The target is an HTH hxlR-type domain-containing protein from Actinomycetes.

Target sequence: MPGPCEGWGDDAPLIRSILDRVGDKWGILVIAVLRDTPMRYRQLHRSVPGISQRMLTLTLRHLERDGLVTRTVYPEVPPRVDYALTHLGVSLLEHVLGLAAWASSHSDEIRCHRDEFDQRQSGVV

Starting binder: MSAREKIEKMIREISADPDDYLLILIFMNLYLRSGKISREEFRELFRMAREAIEERIKEEAAQ

Predicted starting complex, target first:
């Protein structure tokens, strides 16, 4: 069955968006930092040194829009806002870790290829 | 060298580059998932890594 009014199987824009999240160091950093426990904005900002408040706010908005992070407002005085990974956010992190594990398990072979390439470049001309 | 010692070495050698911090967090998560570090060790190493990159960023800004 086709999906909603956009037609079934047209996942290219969504896949591109998710690949952009994976390629964005701030996005993956925020996800990785939230892996263990939910955090308030200030805790999260302190846990990703070097990120500006503007960039953190933008990053969180993108992650929330994609369903990777939830933002929950508790009506306390002052209001408490918690950010946490969703199950999709945890699942995405597991795939990132899988890619890292792949790179690690092939590291000797990759280094060997790099060394051969670099030796050929130093000997050119 | 133990998983904990490997992470501690990476923390000592960290630069101000956020990619170094991300790599440390990735390795910590891999070791937590495989049981090579405990959740308590994960929290301790996380604090150490955060403090280390904060210091490197401050040092770079001061030069």
């Amino acid at each position: 069955m086709p999906g909603p009014c956009e037609g079934w199987g047209d996942d290219a824009p969504l896949i591109r968006s998710i690949l952009d999240r994976v390629g964005d160091k701030w996005g993956i950093l925020v996800i990785a930092v939230l892996r263990d426990t939910p955090m308030r904005y200030r805790q999260l900002h302190r846990s990703v040194p070097g990120i500006s408040q503007r960039m953190l706010t933008l990053t969180l908005r993108h992650l929330e829009r994609d369903g990777l992070v939830t933002r929950t407002v508790y009506p306390e005085v002052p209001p408490r806002v918690d950010y946490a990974l969703t199950h999709l956010g945890v699942s995405l992190l597991e795939h990132v870790l899988g890619l890292a594990a792949w790179a690690s398990s092939h590291s000797d072979e990759i280094r060997c290829h790099r060394d051969e390439f670099d030796q050929r470049q130093s000997g050119v001309v | 060298m133990s998983a904990r010692e490997k992470i501690e070495k990476m923390i000592r050698e960290i630069s101000a580059d956020p990619d170094d911090y991300l790599l440390i967090l990735i390795f910590m998560n891999l070791y937590l998932r495989s049981g090579k570090i405990s959740r308590e060790e994960f929290r301790e190493l996380f604090r150490m890594a955060r403090e280390a990159i904060e210091e490197r960023i401050k040092e770079e800004a001061a030069q």

All structures and changes in binding described here are computed, not measured.

## Trial 1

Predicted binding after L25D/I26M/R33A/R50W is greatly reduced, and no reliable complex emerges. In the starting binder, the first baseline, L25 meets target A32, I26 and R33 lie against target L97, and R50 rests on target S47 and P49. R33 also forms a salt bridge with target E94. Burying an aspartate against A32 is plausibly costly, although the four substitutions cannot be separated.

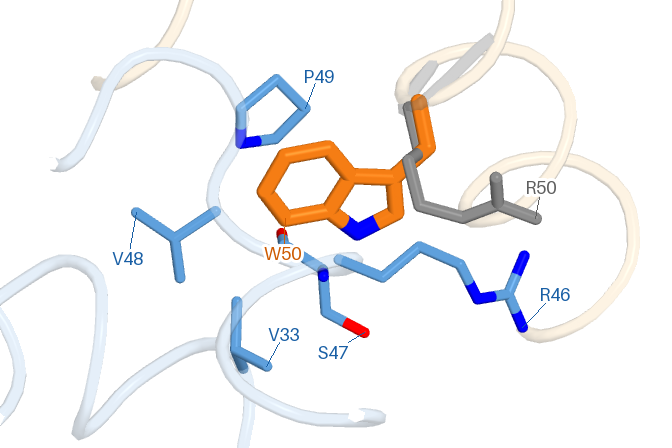
R50W (old side chain gray, new orange) is laid onto the earlier pose beside target V33, R46, S47, V48 and P49 (blue). Here and below, any dashes link polar atoms that lie close in one sampled model; the text goes by what most predictions agree on, which may be fewer bonds.

## Trial 2

I26L/R33L ranks as a predicted gain and becomes the baseline. Binder L26 retains target L97 and also reaches V96, suggesting that leucine's shape suits this hydrophobic patch. L33 gives up the salt bridge to target E94 and only grazes R35 and L97, so that charge pair appears dispensable. Elsewhere, binder F27, L30 and F42 gain contacts with target S104, A101 and D36, respectively.

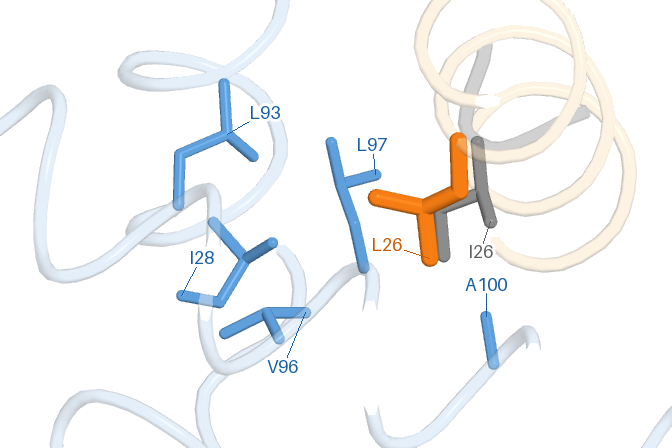
I26L is shown with target I28, L93, V96, L97 and A100.

## Trial 3

Computed affinity following L22Q/L26A/R43W/R50K turns out far lower, with no dependable binding mode. In the baseline, binder L22 sits against target K25, I28 and L29, L26 covers V96 and L97, R43 pairs with D36, and R50 touches P49. Making one leucine polar and truncating the other probably weakens the hydrophobic center of the interface.

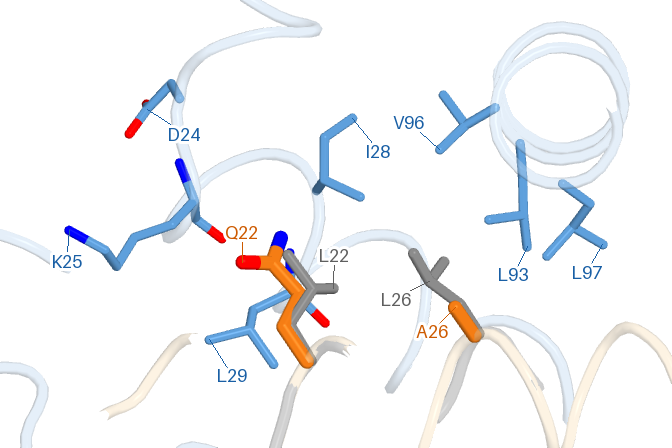
L22Q and L26A are superimposed on the earlier pose near target K25, I28, L29, V96 and L97.

## Trial 4

The modelled grip of the D19G/L25V variant tightens, and both substitutions are carried forward. Binder V25 touches target L29 as well as A32, while binder N29 gains a hydrogen bond to the A32 backbone. The shorter side chain may let the binder's second helix settle more snugly. D19 only brushes target K25 and G19 has no lasting contact, so any contribution from glycine is unexplained.

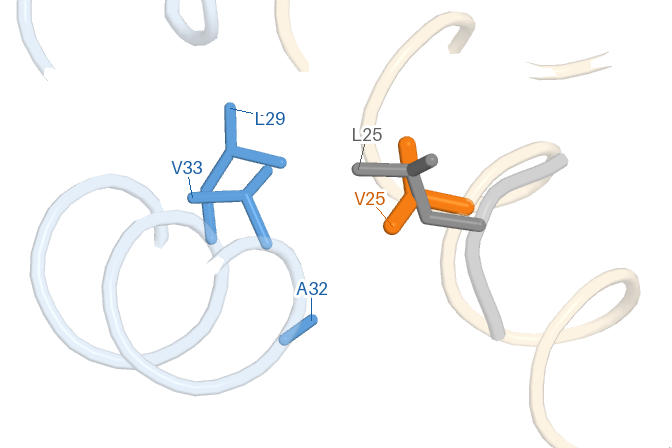
L25V is shown with target L29, A32 and V33.

## Trial 5

Binding after F27Y/I53R is predicted to fall sharply. Binder F27 lies against target A100 and S104, whereas Y27 keeps only a marginal contact with S104, perhaps because its hydroxyl is hard to accommodate. R53 preserves the contact of I53 with target P49 and adds a hydrogen bond to its backbone. That addition does not rescue a variant in which binder N29 loses its bond to target A32.

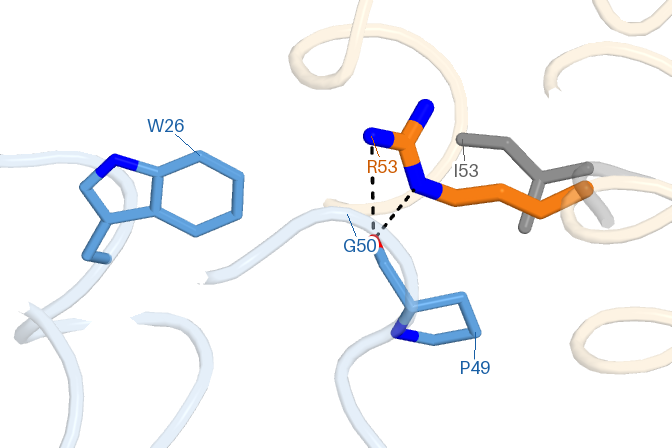
I53R is shown with target W26, P49 and G50.

## Trial 6

N29S/L30H counts as a large predicted loss. Binder N29 bonds to the target A32 backbone and leans on R35 and L97; serine, apparently too short, scarcely reaches A32 and R35. The more polar H30 gives up leucine's contact with target A101 and just skims L97. Binder F27 also loses target A100 and S104, suggesting that this whole stretch is less well seated.

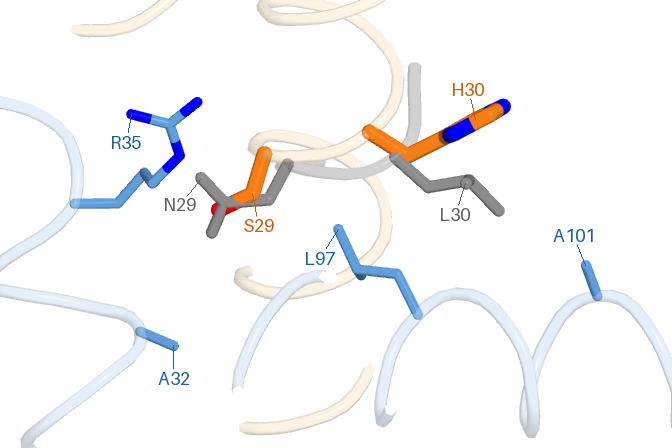
N29S and L30H are shown with target A32, R35, L97 and A101.

## Trial 7

Predicted affinity following Y21W/L30F/R39Y/F42L is much lower, and the binder cannot be placed reliably. Baseline Y21 touches target L29, S47 and P49 and hydrogen-bonds to the S47 backbone. Binder L30 meets target A101, while R39 forms a salt bridge with D36 and F42 lies alongside that aspartate. Losing the Y21 hydroxyl and the R39 charge could each matter, as could added bulk at position 30.

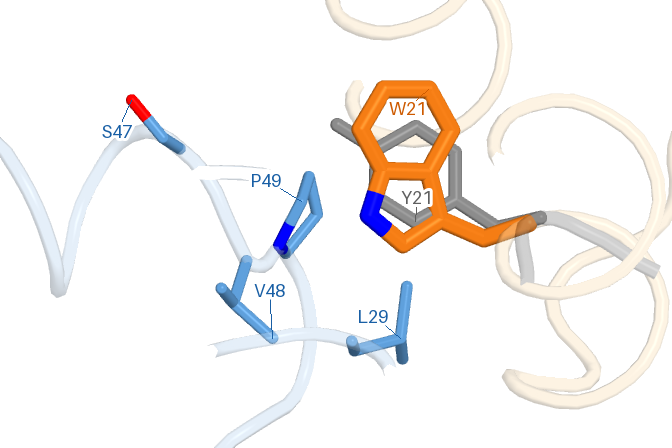
Y21W is shown with target L29, S47, V48 and P49.

## Trial 8

The computed grip of the P18L/N29R/L30F/R43Y variant loosens greatly, leaving no credible complex. Baseline P18 nestles against target K25 and W26, N29 bonds to A32, L30 meets A101, and R43 now only grazes D36. An arginine at 29 would sit near target R35, where like charges may repel. L30F recurs from trial 7, again without being isolated.

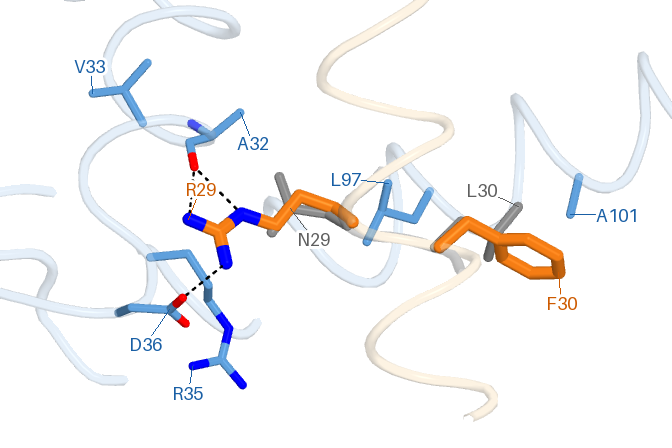
N29R and L30F are shown with target A32, V33, R35, D36, L97 and A101.

## Trial 9

Predicted binding after E40S/R50M is essentially unchanged, so the baseline stands. Binder position 40 has no steady contact with the target as either residue. Methionine at 50 trades arginine's contact with target P49 for one with S47, suggesting that the positive charge is not required here.

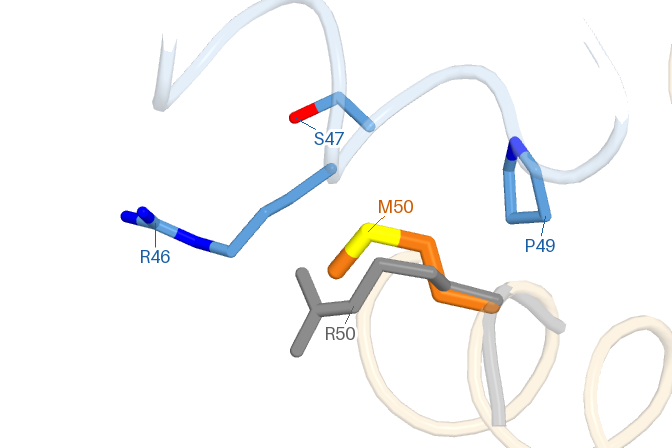
R50M is shown with target R46, S47 and P49.

## Trial 10

Y21L/L22Y/R43K/I53K amounts to a major predicted loss, with no trustworthy pose. Leucine at binder position 21 cannot make tyrosine's hydrogen bond to target S47, and tyrosine at 22 may crowd the site formed by target K25, I28 and L29. The lysines replace R43, marginally in contact with target D36, and I53, which rests on P49. Individual effects remain unresolved.

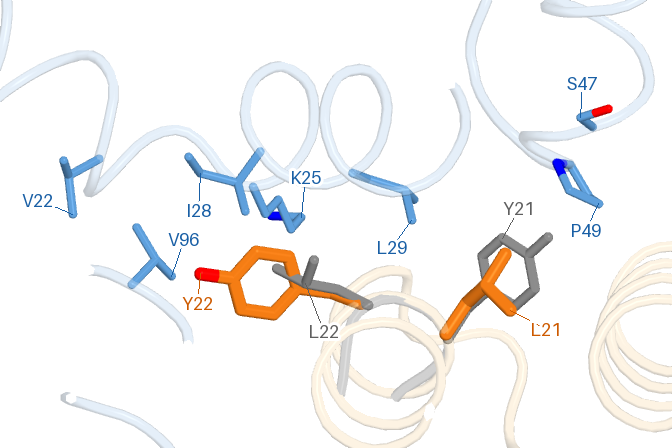
L22Y and Y21L are shown with target V22, K25, I28, L29, S47, P49 and V96.

## Trial 11

Computed affinity following M28L/R50M/I53A/E54W turns out higher, making this the new baseline. Where binder E54 touches only target P49, W54 lies against both R46 and P49 and hydrogen-bonds to the R46 backbone. M50 moves from P49 to target R46 and S47, A53 retains P49, and binder F46 loses target S47. Position 28 stays off the interface. Since R50M with E40S is neutral, the broad tryptophan ring is a plausible source of the gain, though it is not tested alone.

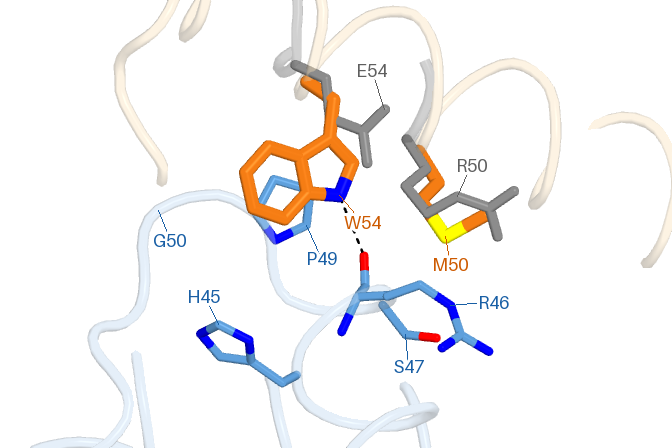
E54W and R50M are shown with target H45, R46, S47, P49 and G50.

## Trial 12

The modelled grip of the R39M/A53V variant loosens. Binder R39 makes both a salt bridge and a backbone hydrogen bond with target D36, which uncharged methionine hardly reaches. V53 still touches target P49, so the lost polar anchor is the likelier cause. Binder L30 and M50 also lose target L97 and R46, respectively.

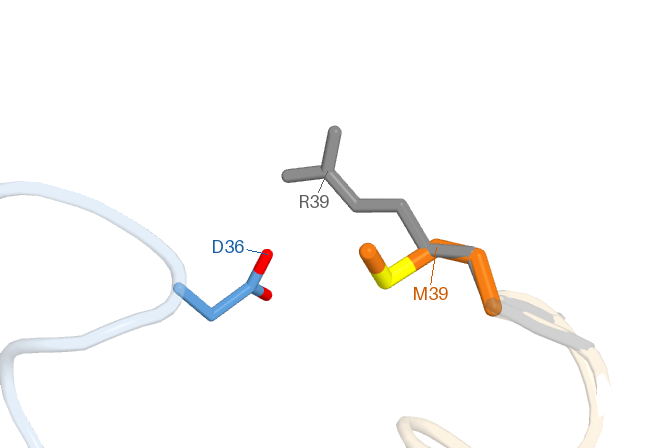
R39M is shown with target D36.

## Trial 13

Binding after R39E/F46A is predicted to decline. Neither new side chain holds a contact: binder E39 carries the same charge as target D36, and A46 is probably too small to reach V33 as phenylalanine does. Binder N29 switches its hydrogen bond from target A32 to R35, L30 loses L97, and M50 gains P49, without evident compensation.

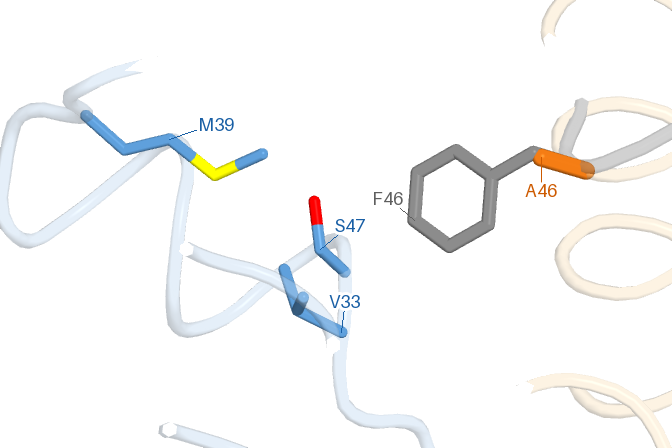
F46A is shown with target V33, M39 and S47.

## Trial 14

L26E/L33E/R39L/R43M registers as a large predicted loss and yields no convincing complex. It puts a carboxylate where binder L26 covers target V96 and L97, a likely penalty, and removes the R39 charge that pairs with target D36. Baseline L33 and R43 make only glancing contacts, so their replacement may matter less.

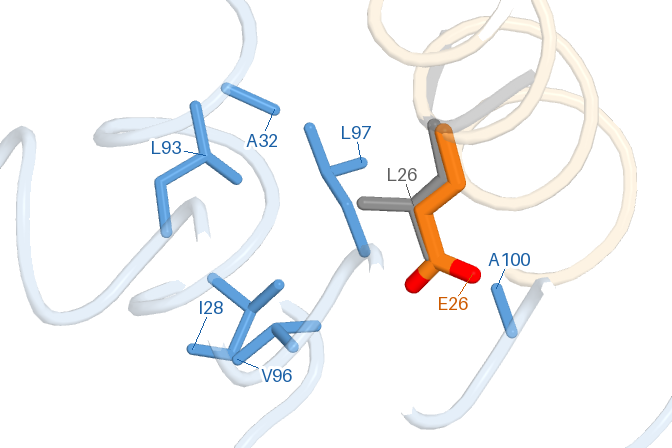
L26E is superimposed on the earlier pose near target I28, A32, L93, V96, L97 and A100.

## Trial 15

Predicted affinity following R43K/F46Q is lower. Binder K43 keeps arginine's charge and its slight contact with target D36, while Q46 retains little of phenylalanine's contact with V33. Binder M50 picks up target P49. Together with trial 13, this suggests that position 46 benefits from a large nonpolar side chain.

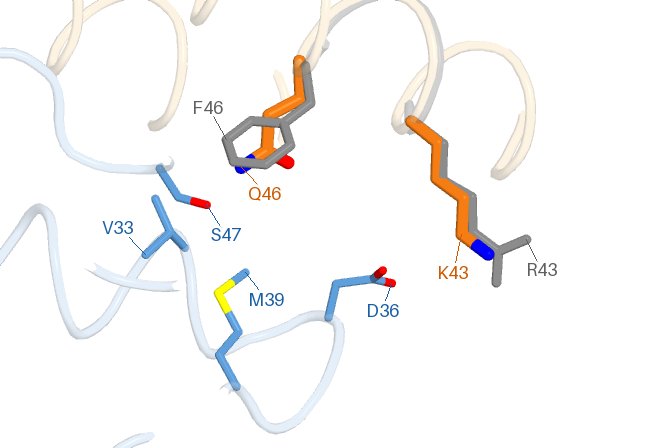
F46Q and R43K are shown with target V33, D36, M39 and S47.

## Trial 16

The computed grip of the L26I/W54E variant, which restores two starting residues, weakens. Binder I26 keeps target L97 but loses V96. E54 forfeits both the packing and the hydrogen bond with target R46 and hardly meets P49. Binder L30 and M50 again lose target L97 and R46. The result supports L26 and W54 jointly, without apportioning the effect.

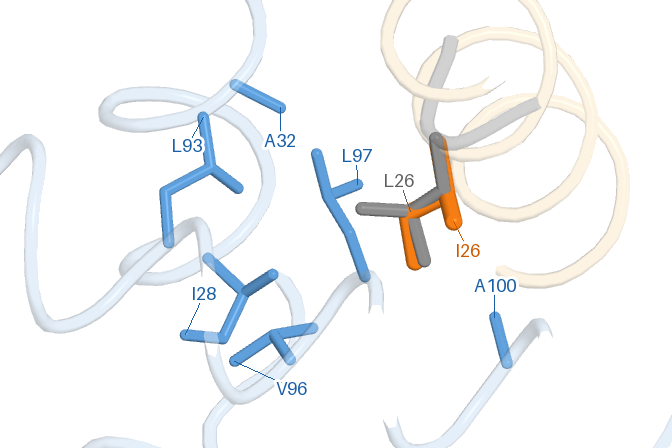
L26I is shown with target I28, A32, L93, V96, L97 and A100.

## Trial 17

Predicted binding after L22R/A53R drops steeply, and no reliable pose is found. Arginine at binder position 22 brings positive charge beside target K25 and hydrophobic I28 and L29, probably a poor match. At 53, it replaces a small side chain against target P49, echoing the basic residues introduced in trials 5 and 10.

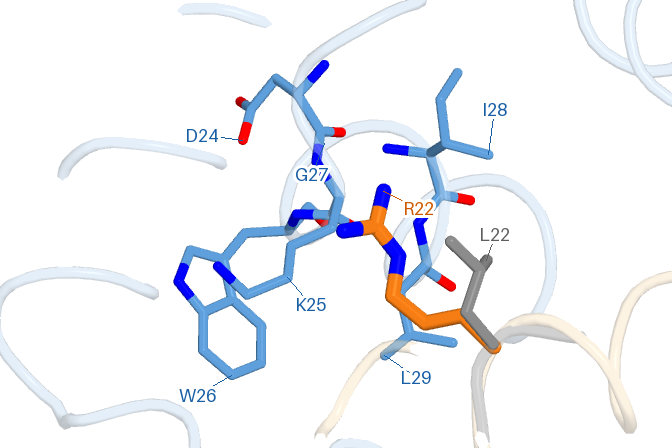
L22R is superimposed on the earlier pose near target D24, K25, W26, G27, I28 and L29.

## Final design

The best design is that of trial 11, carrying D19G/L25V/I26L/M28L/R33L/R50M/I53A/E54W. It is predicted to bind far better than the starting binder, with a confidently modelled interface.

Final binder: MSAREKIEKMIREISADPGDYLLIVLFLNLYLLSGKISREEFRELFRMAMEAAWERIKEEAAQ

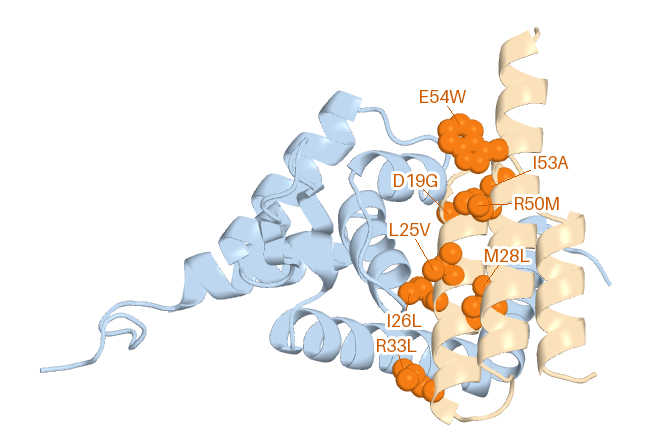
The final complex shows the target in pale blue, the binder in pale orange and the substituted side chains as orange spheres.

## What the predictions favor

Because every trial combines substitutions, preferences at single positions are inferences. On the binder's second helix, the predictions favor well-fitted nonpolar side chains: L22 against target I28 and L29, V25 against L29 and A32, L26 against V96 and L97, F27 against A100 and S104, and L30 against L97 and A101. Binder Y21 and N29 add hydrogen bonds to the target backbone at S47 and A32.

On the third helix, they favor a positive R39 opposite target D36, aromatic F46 against V33, and a nonpolar group of M50, A53, W54 and I57 around target R46, S47 and P49.

They disfavor polar or charged residues at binder positions 22, 25, 26 and 30, larger rings at 21, 27 and 30, basic residues at 53, loss of the charge at 39, and smaller side chains at 46 or 54.